User: The target is a DUF4124 domain-containing protein from Simiduia, possibly just one domain of it: MKLLSGILMAALSCTIAWQVRAADPSDGKVFYRYINEQGAKVMHHSLPPEAAKRGYEVVNLSGIVLRVVPPALTPEQAAAAAAQKEQQRELAEWDAALLRRYSSVEDIDAVKLRKLADLEANMAILISNLNTIQSQIRAEYARGADFERRGQPVPEVVLTTLQNLELELDDTREKYIQREWEYEDVAEKFEQDKERLRIILNKP

The starting binder is a nanobody: QVQLQESGGGLVQPGGSLRLSCAASGTISSSRSLGWYRQAPGKERELVASIISDGSIHYAESVEGRFTISRDNVKNTLYLQMNSLKPEDTAMYYCRDYNDMSWGQGTQVTVSS

The two are predicted to dock like this:
Amino acid sequence: MKLLSGILMAALSCTIAWQVRAADPSDGKVFYRYINEQGAKVMHHSLPPEAAKRGYEVVNLSGIVLRVVPPALTPEQAAAAAAQKEQQRELAEWDAALLRRYSSVEDIDAVKLRKLADLEANMAILISNLNTIQSQIRAEYARGADFERRGQPVPEVVLTTLQNLELELDDTREKYIQREWEYEDVAEKFEQDKERLRIILNKP
Amino acid sequence: QVQLQESGGGLVQPGGSLRLSCAASGTISSSRSLGWYRQAPGKERELVASIISDGSIHYAESVEGRFTISRDNVKNTLYLQMNSLKPEDTAMYYCRDYNDMSWGQGTQVTVSS
């Protein structure tokens, strides 16, 4: 029966109050509340471009805040936010890849062991090749020295063979060093993957 | 065969610097490939830095920006300048000549407060 009291009080201003029903004129209507250039808080039905950059509130007719729009980021802030978002996306992709590939840290250890063993076998072959080339170089030097001892010029084929063997030795040595760096990079990557998987699985 | 002897190790506080030297009994020419390795207690020996015959230099990710490899062909000496040292850098440090696959005897680096 409180409606009867409200209707009676509205009887004197009823036509005005009932003609201005808040539900109809205020439905879906929004206003923008912002700090103007003079530092005053104002509310307006449209948003000046300058206020859009500084941040504003979206309010209803009653002044209830529907949404807060923060200031536009500076170019430096926008770049930092974009970099952080990209980093988070990369981390999520890494986590997803780990979970697709591995059930445990022990699974990573098994794959690491196999991969490093393949690299070690490759390096052992390169060491064997280095020893063979070095032996061939010693043999060619001995052949050249034998000509010199006899007072004869060293044949061009001996000189050319030595030159080619020295190039092959340098190439093989560089390949060995590259495989050692690959071994280090692979070992470190597996350790990073293990540490990340421990975090994902909440294990020590 | 080249004989290698490391020196310059010692005890240093975190953030400190050391310069390691590797003296060679033979000639270290610009055409030789050389490297620094380290072995921490309970760990396998690992490659830290290399300088190859064409002058290319590589570093392990854990030391990049802090360590600098160089050589002096006149003094027949390989160097490793270590700055901003961390406790994780504590290890025995070895130089290596890839031309004959020889190793030095090692020098201890200890980083502790």
């Amino acid at each position: 029966m409180k409606l009867l009291s409200g209707i009676l009080m509205a009887a004197l201003s009823c036509t005005i109050a009932w003609q201005v029903r808040a539900a109809d004129p205020s439905d879906g209507k929004v206003f923008y509340r912002y700090i103007n250039e003079q530092g005053a808080k104002v509310m307006h039905h449209s948003l000046p471009p300058e206020a859009a950059k500084r941040g504003y509130e979206v309010v209803n007719l009653s002044g209830i805040v529907l949404r807060v729009v923060p200031p536009a980021l500076t170019p430096e802030q926008a770049a930092a936010a974009a970099a952080q978002k990209e980093q988070q996306r990369e981390l999520a992709e890494w986590d997803a890849a780990l979970l697709r590939r591995y059930s445990s840290v022990e699974d990573i250890d098994a794959v690491k062991l196999r991969k490093l063993a393949d690299l070690e076998a490759n390096m052992a072959i390169l060491i064997s090749n280095l020893n063979t080339i070095q032996s061939q170089i010693r043999a060619e030097y001995a052949r050249g020295a034998d000509f010199e001892r006899r007072g004869q010029p060293v044949p061009e084929v001996v000189l050319t063979t030595l030159q080619n063997l020295e190039l092959e030795l340098d190439d093989t040595r560089e390949k060995y060093i590259q495989r050692e760096w690959e071994y280090e990079d692979v070992a470190e990557k597996f350790e990073q993957d293990k540490e990340r998987l421990r975090i994902i699985l909440n294990k020590p | 065969q080249v004989q290698l002897q490391e020196s310059g190790g010692g005890l240093v506080q975190p953030g400190g610097s050391l310069r390691l030297s590797c003296a060679a009994s033979g000639t270290i020419s610009s055409s030789r490939s050389l490297g620094w390795y380290r072995q921490a207690p309970g760990k396998e020996r690992e490659l830290v830095a290399s300088i190859i015959s064409d002058g290319s230099i590589h570093y392990a990710e854990s030391v990049e920006g802090r360590f600098t490899i160089s050589r002096d062909n006149v003094k027949n000496t390989l160097y490793l300048q270590m700055n901003s040292l961390k406790p994780e850098d504590t290890a025995m440090y070895y130089c290596r000549d890839y031309n004959d696959m020889s190793w030095g005897q090692g020098t201890q680096v200890t980083v502790s407060s």

Where do they meet?

Expert: On a helical surface of the target that includes Arg173, Tyr176, Ile177, Glu180 and Trp181. The binder's CDR3 covers the first four, its CDR2 reaches Ile177 and Trp181, and its framework lies against Glu180 and Trp181. Numbering is sequential along each chain, not by an antibody scheme. All structures here, and all verdicts on whether binding rises, falls or holds, are computed rather than measured.

User: The binder's Ser50, in CDR2, touches and hydrogen-bonds to the target's Trp181. Does the serine 50 to threonine mutant bind more tightly?

Expert: Yes, it is predicted to bind more tightly, and becomes the running best. Thr50 keeps both interactions and also reaches the target's Ile177. Its extra methyl group probably fills a small hydrophobic gap.

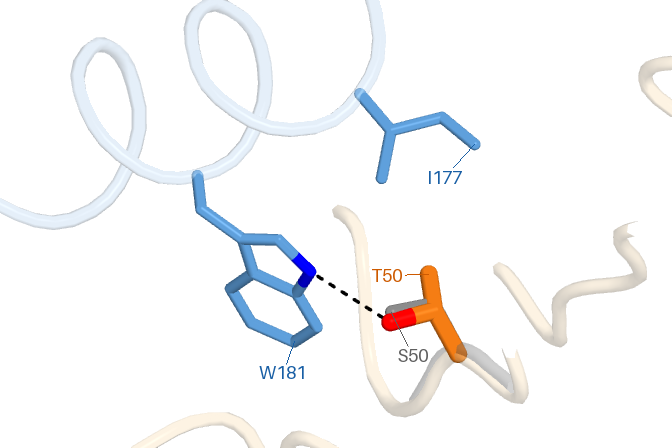
Serine 50 to threonine beside the target's Ile177 and Trp181, with the old side chain gray, the new one orange and target residues blue. The close-ups each come from a single predicted structure, whose polar contacts are dashed; the description keeps to bonds found in a majority of the models.

User: Tyr59, in CDR2, only grazes the target's Trp181. How does tyrosine 59 to tryptophan alter the interaction?

Expert: It leaves the predicted interaction about the same. The larger ring also makes only glancing contact.

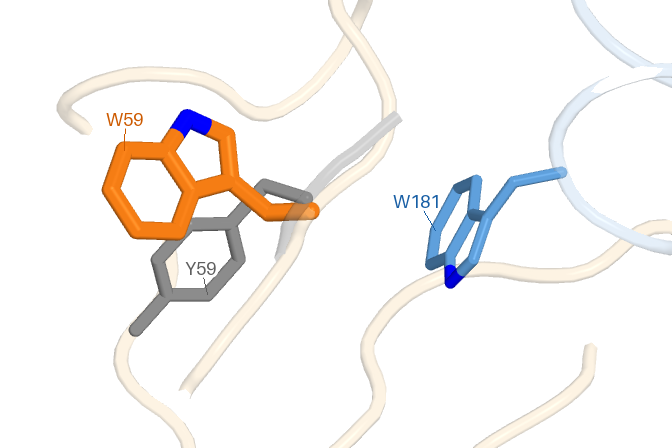
Tyrosine 59 to tryptophan near the target's Trp181.

User: Thr50 sits against the target's Ile177 and Trp181. Weaker or stronger with threonine 50 to methionine?

Expert: Much weaker, by prediction. No reliable binding arrangement emerges, so the cause is uncertain. Methionine lacks the hydroxyl and may be too long for the space.

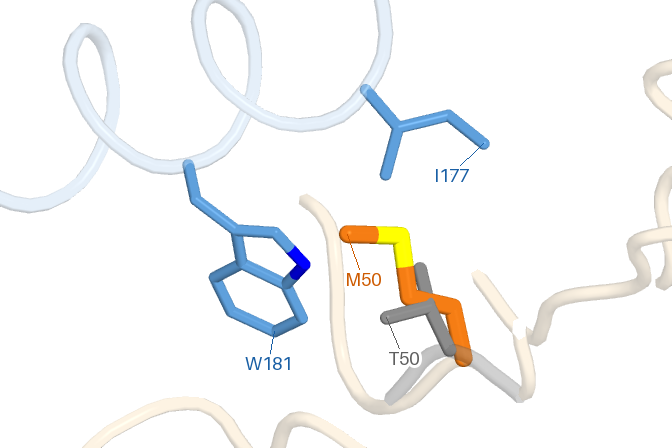
Threonine 50 to methionine, overlaid on the earlier pose with the target's Ile177 and Trp181.

User: His58, in CDR2, rests against the target's Trp181. Would histidine 58 to arginine be a step backward?

Expert: No, a predicted step forward, and it joins Thr50 in the running best. Arg58 retains the ring contact and adds a salt bridge to the target's Asp185. A long, positively charged side chain seems to suit an aromatic ring with an acid nearby.

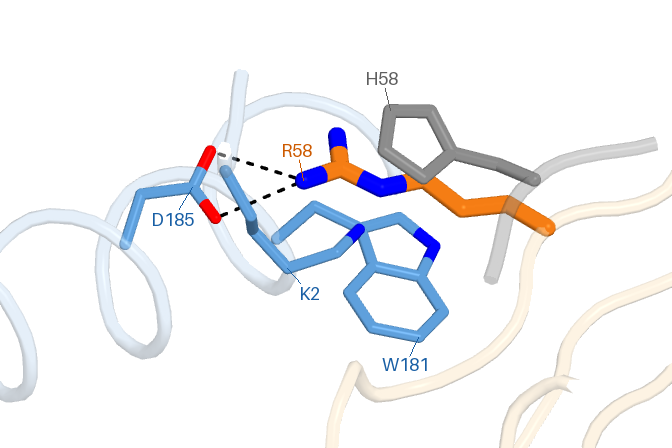
Histidine 58 to arginine with the target's Lys2, Trp181 and Asp185.

User: Back to Thr50 and its contacts with the target's Ile177 and Trp181. Is binding better with threonine 50 to glycine?

Expert: No, it is modelled as far worse. Glycine loses the hydrogen bond and hardly reaches Trp181, while the binder's Tyr37 and Leu47 lose packing against the target's Glu180. The binder's Ile52 and Tyr98 pick up contacts with Trp181, apparently without compensating.

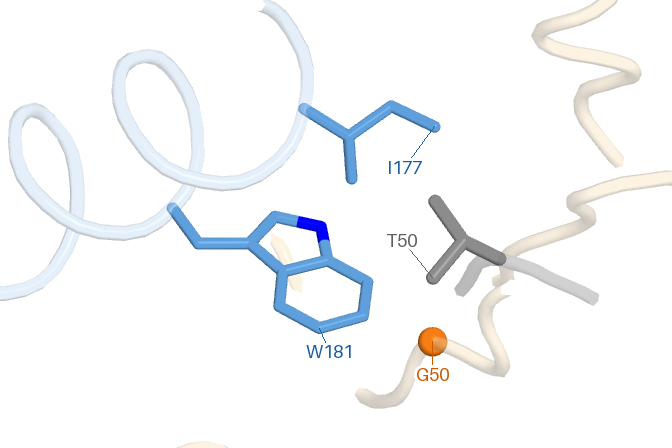
Threonine 50 to glycine beside the target's Ile177 and Trp181.

User: Ser33, in CDR1, brushes the target's Arg173 and Ile177. How's binding affected by serine 33 to aspartate?

Expert: It isn't, really, in the prediction. Asp33 contacts both and forms a salt bridge with Arg173. However, it sits near the target's negative Glu174, and the binder's Tyr98 loses its backbone hydrogen bond to Arg173, so gains and losses may cancel.

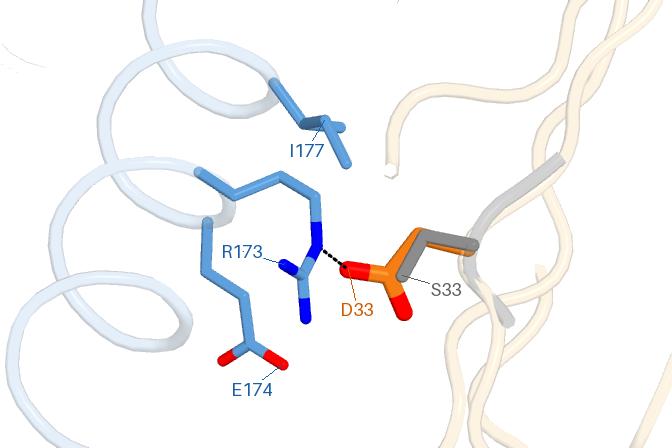
Serine 33 to aspartate with the target's Arg173, Glu174 and Ile177.

User: That Tyr98, in CDR3, also lies across the target's Arg173, Tyr176 and Ile177. Does tyrosine 98 to glutamine bind more tightly than the running best?

Expert: No; predicted binding is far weaker. Gln98 hydrogen-bonds to the target's Glu180, but of the three original partners keeps only Ile177. A new polar contact seems a poor replacement for the ring's broad coverage.

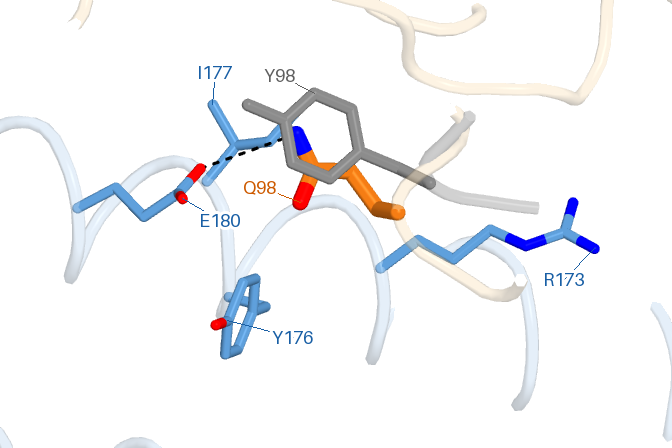
Tyrosine 98 to glutamine with the target's Arg173, Tyr176, Ile177 and Glu180.

User: How does tyrosine 59 to methionine, at that marginal contact with the target's Trp181, alter the interaction?

Expert: The computed interaction is essentially unaltered. The flexible chain skims Trp181 just as the ring does.

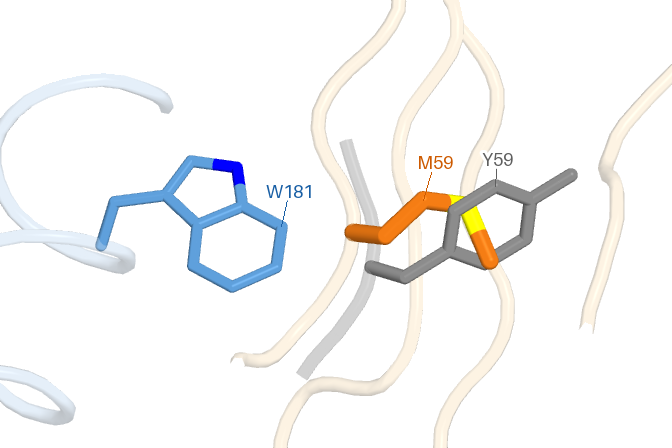
Tyrosine 59 to methionine near the target's Trp181.

User: Asp100, in CDR3, has no lasting contact with the target. Weaker or stronger with aspartate 100 to alanine?

Expert: Neither, as modelled. Alanine finds no partner either, so the charge here appears dispensable.

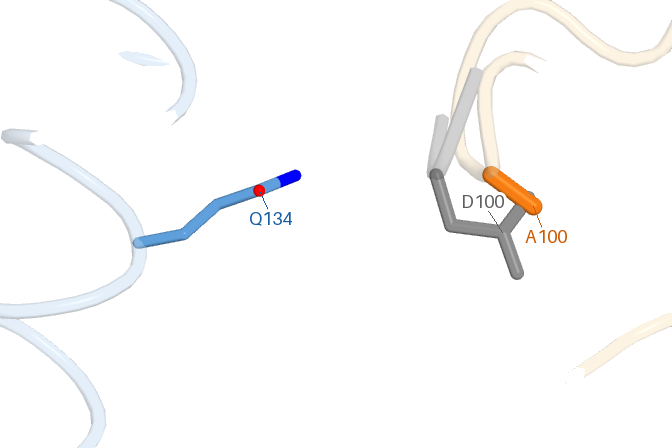
Aspartate 100 to alanine, shown with the target's Gln134.

User: Arg58 engages the target's Trp181 and Asp185. Would arginine 58 to valine be a step backward?

Expert: Yes, predicted binding worsens sharply, and the mutant cannot be placed with confidence. Short, uncharged valine cannot form the salt bridge and probably covers Trp181 less well than arginine or histidine.

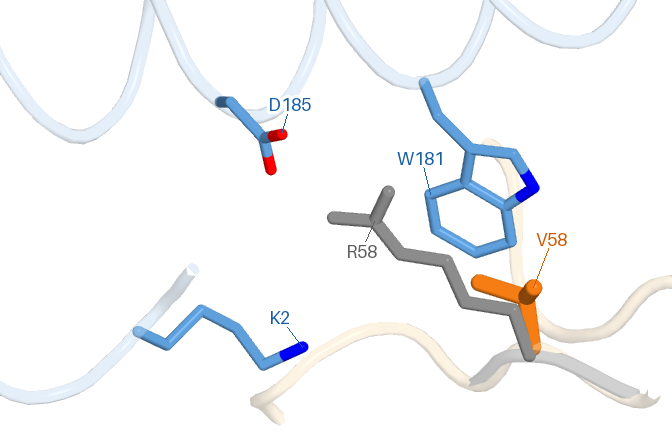
Arginine 58 to valine, overlaid on the earlier pose with the target's Lys2, Trp181 and Asp185.

User: Met101, in CDR3, nestles against the target's Ile127 and Tyr176. Is binding better with methionine 101 to glutamate?

Expert: No, it is expected to be worse. Glu101 holds no stable contact, and the binder's Asn99 loses its backbone hydrogen bond to the target's Gln134. This hydrophobic patch likely accommodates a charge poorly.

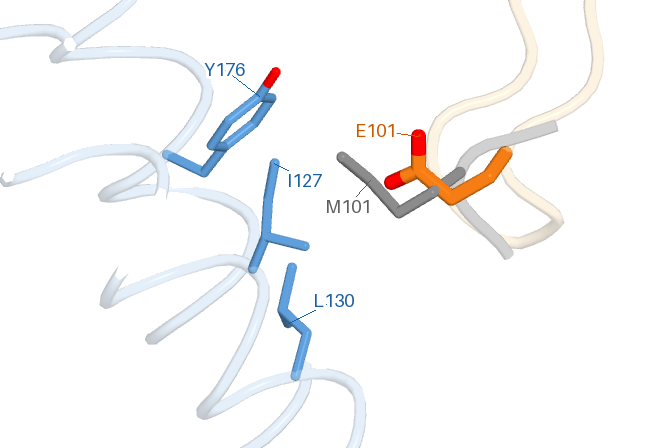
Methionine 101 to glutamate with the target's Ile127, Leu130 and Tyr176.

User: Ser33 lightly touches the target's Arg173 and Ile177. How's binding affected by serine 33 to asparagine?

Expert: Hardly at all, by prediction. Asn33 settles against Ile177, but the binder's Tyr98 loses its contacts with Arg173, perhaps an even trade.

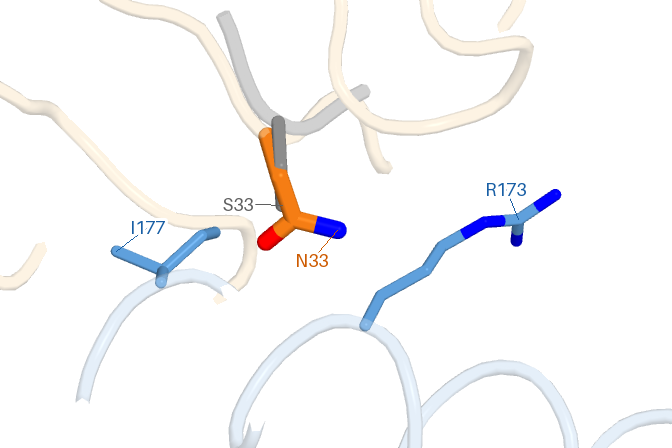
Serine 33 to asparagine beside the target's Arg173 and Ile177.

User: Tyr98 spans the target's Arg173, Tyr176 and Ile177. Does the tyrosine 98 to serine mutant bind more tightly?

Expert: No; modelled binding is weaker. Ser98 touches and hydrogen-bonds to Arg173 but gives up the other two, presumably being too small to reach them.

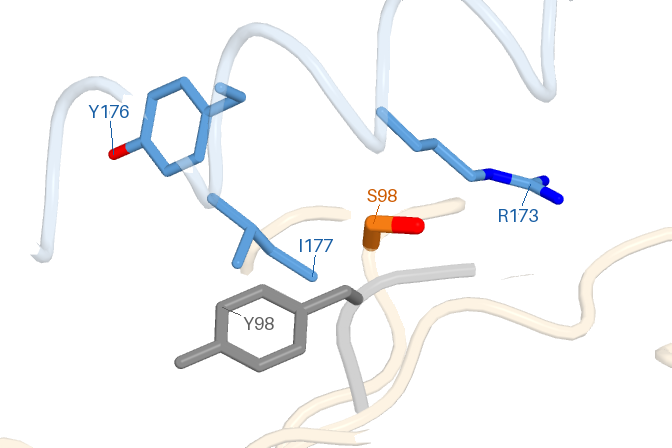
Tyrosine 98 to serine with the target's Arg173, Tyr176 and Ile177.

User: Ile52, in CDR2, leans on the target's Ile177. How does isoleucine 52 to valine alter the interaction?

Expert: It leaves the predicted interaction much as it is. Val52 still meets Ile177 and also touches the target's Glu174, so a smaller branched side chain seems sufficient.

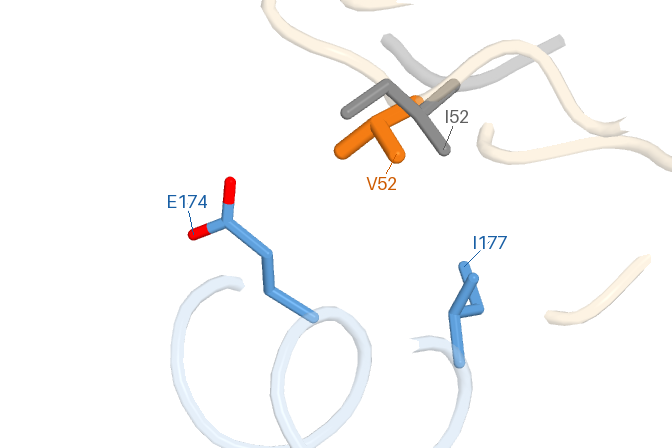
Isoleucine 52 to valine beside the target's Glu174 and Ile177.

User: Weaker or stronger with tyrosine 98 to glycine, removing the side chain that covers the target's Arg173, Tyr176 and Ile177?

Expert: Weaker, as computed. Only faint contact with Tyr176 and Ile177 remains, and the binder's Leu47 loses its hold on the target's Glu184. The ring may help seat the wider interface.

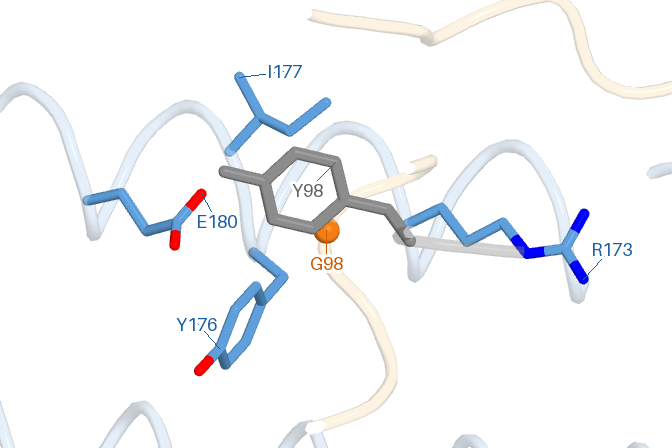
Tyrosine 98 to glycine with the target's Arg173, Tyr176, Ile177 and Glu180.

User: Against those same three residues, would tyrosine 98 to aspartate be a step backward?

Expert: Yes, a large one in the prediction. Asp98 makes no persistent contact, and the binder shifts position. Besides losing the ring, it may be repelled by the target's Glu180. The contacts don't fully explain why glutamine, too, fares worse than serine or glycine.

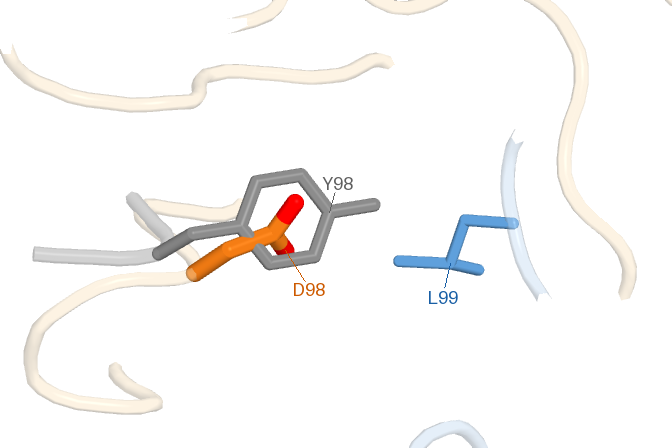
Tyrosine 98 to aspartate, with the earlier binder overlaid on the mutant's pose and the target's Leu99 drawn.

User: Tyr59 sits at the fringe of the target's Trp181. Is binding better with tyrosine 59 to phenylalanine?

Expert: No, it is predicted to be about the same. Contact stays minimal, suggesting the hydroxyl contributes little.

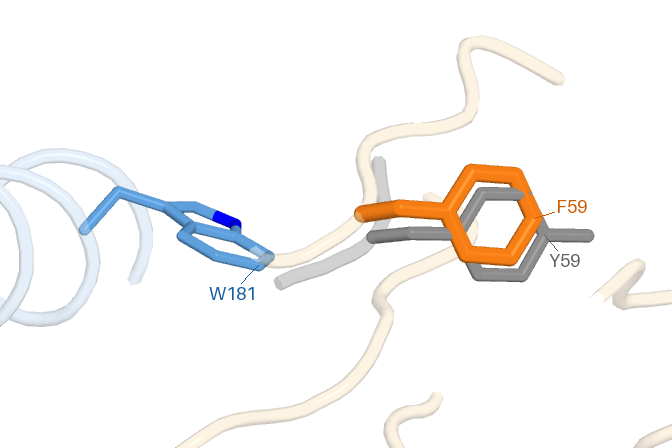
Tyrosine 59 to phenylalanine near the target's Trp181.

User: Ser33 just reaches the target's Arg173 and Ile177. How's binding affected by serine 33 to phenylalanine?

Expert: It isn't appreciably, as modelled. Phe33 spreads over the target's Asp170, Arg173, Glu174 and Ile177, but the binder's Ile52, Arg96 and Tyr98 each lose an interaction. The added surface appears to come at the expense of existing contacts.

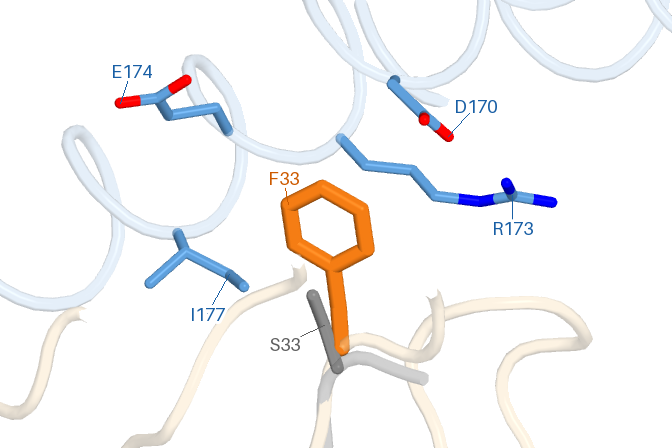
Serine 33 to phenylalanine with the target's Asp170, Arg173, Glu174 and Ile177.

User: Which design is best overall?

Expert: The one carrying serine 50 to threonine and histidine 58 to arginine. It is predicted to bind far better than the start, with moderate confidence in the modelled interface.

Its sequence is: QVQLQESGGGLVQPGGSLRLSCAASGTISSSRSLGWYRQAPGKERELVATIISDGSIRYAESVEGRFTISRDNVKNTLYLQMNSLKPEDTAMYYCRDYNDMSWGQGTQVTVSS

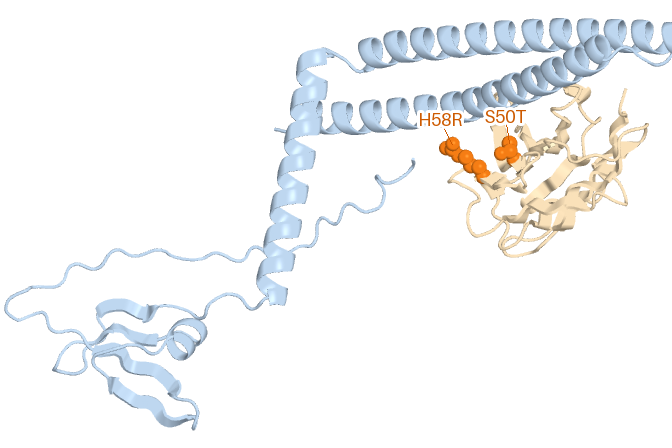
The whole final complex, with the target pale blue, the binder pale orange and the side chains that differ from the start as orange spheres.

User: What does this target want from a binder?

Expert: The predictions favor close packing around the target's Tyr176, Ile177 and Trp181, supported by positive charges facing its acids. On the binder, that means small, hydroxyl-bearing threonine at 50, arginine at 58 reaching Trp181 and Asp185, tyrosine's broad ring at 98, and hydrophobic methionine at 101. The binder's Tyr37, Leu47 and Arg96 also engage the target's Glu180, though no mutant tests them.

Positions 33, 52, 59 and 100 tolerate the mutations tried without predicted gain. The predictions disfavor methionine or glycine at 50, valine at 58, small or polar replacements for the ring at 98, and negative charge at 98 or 101.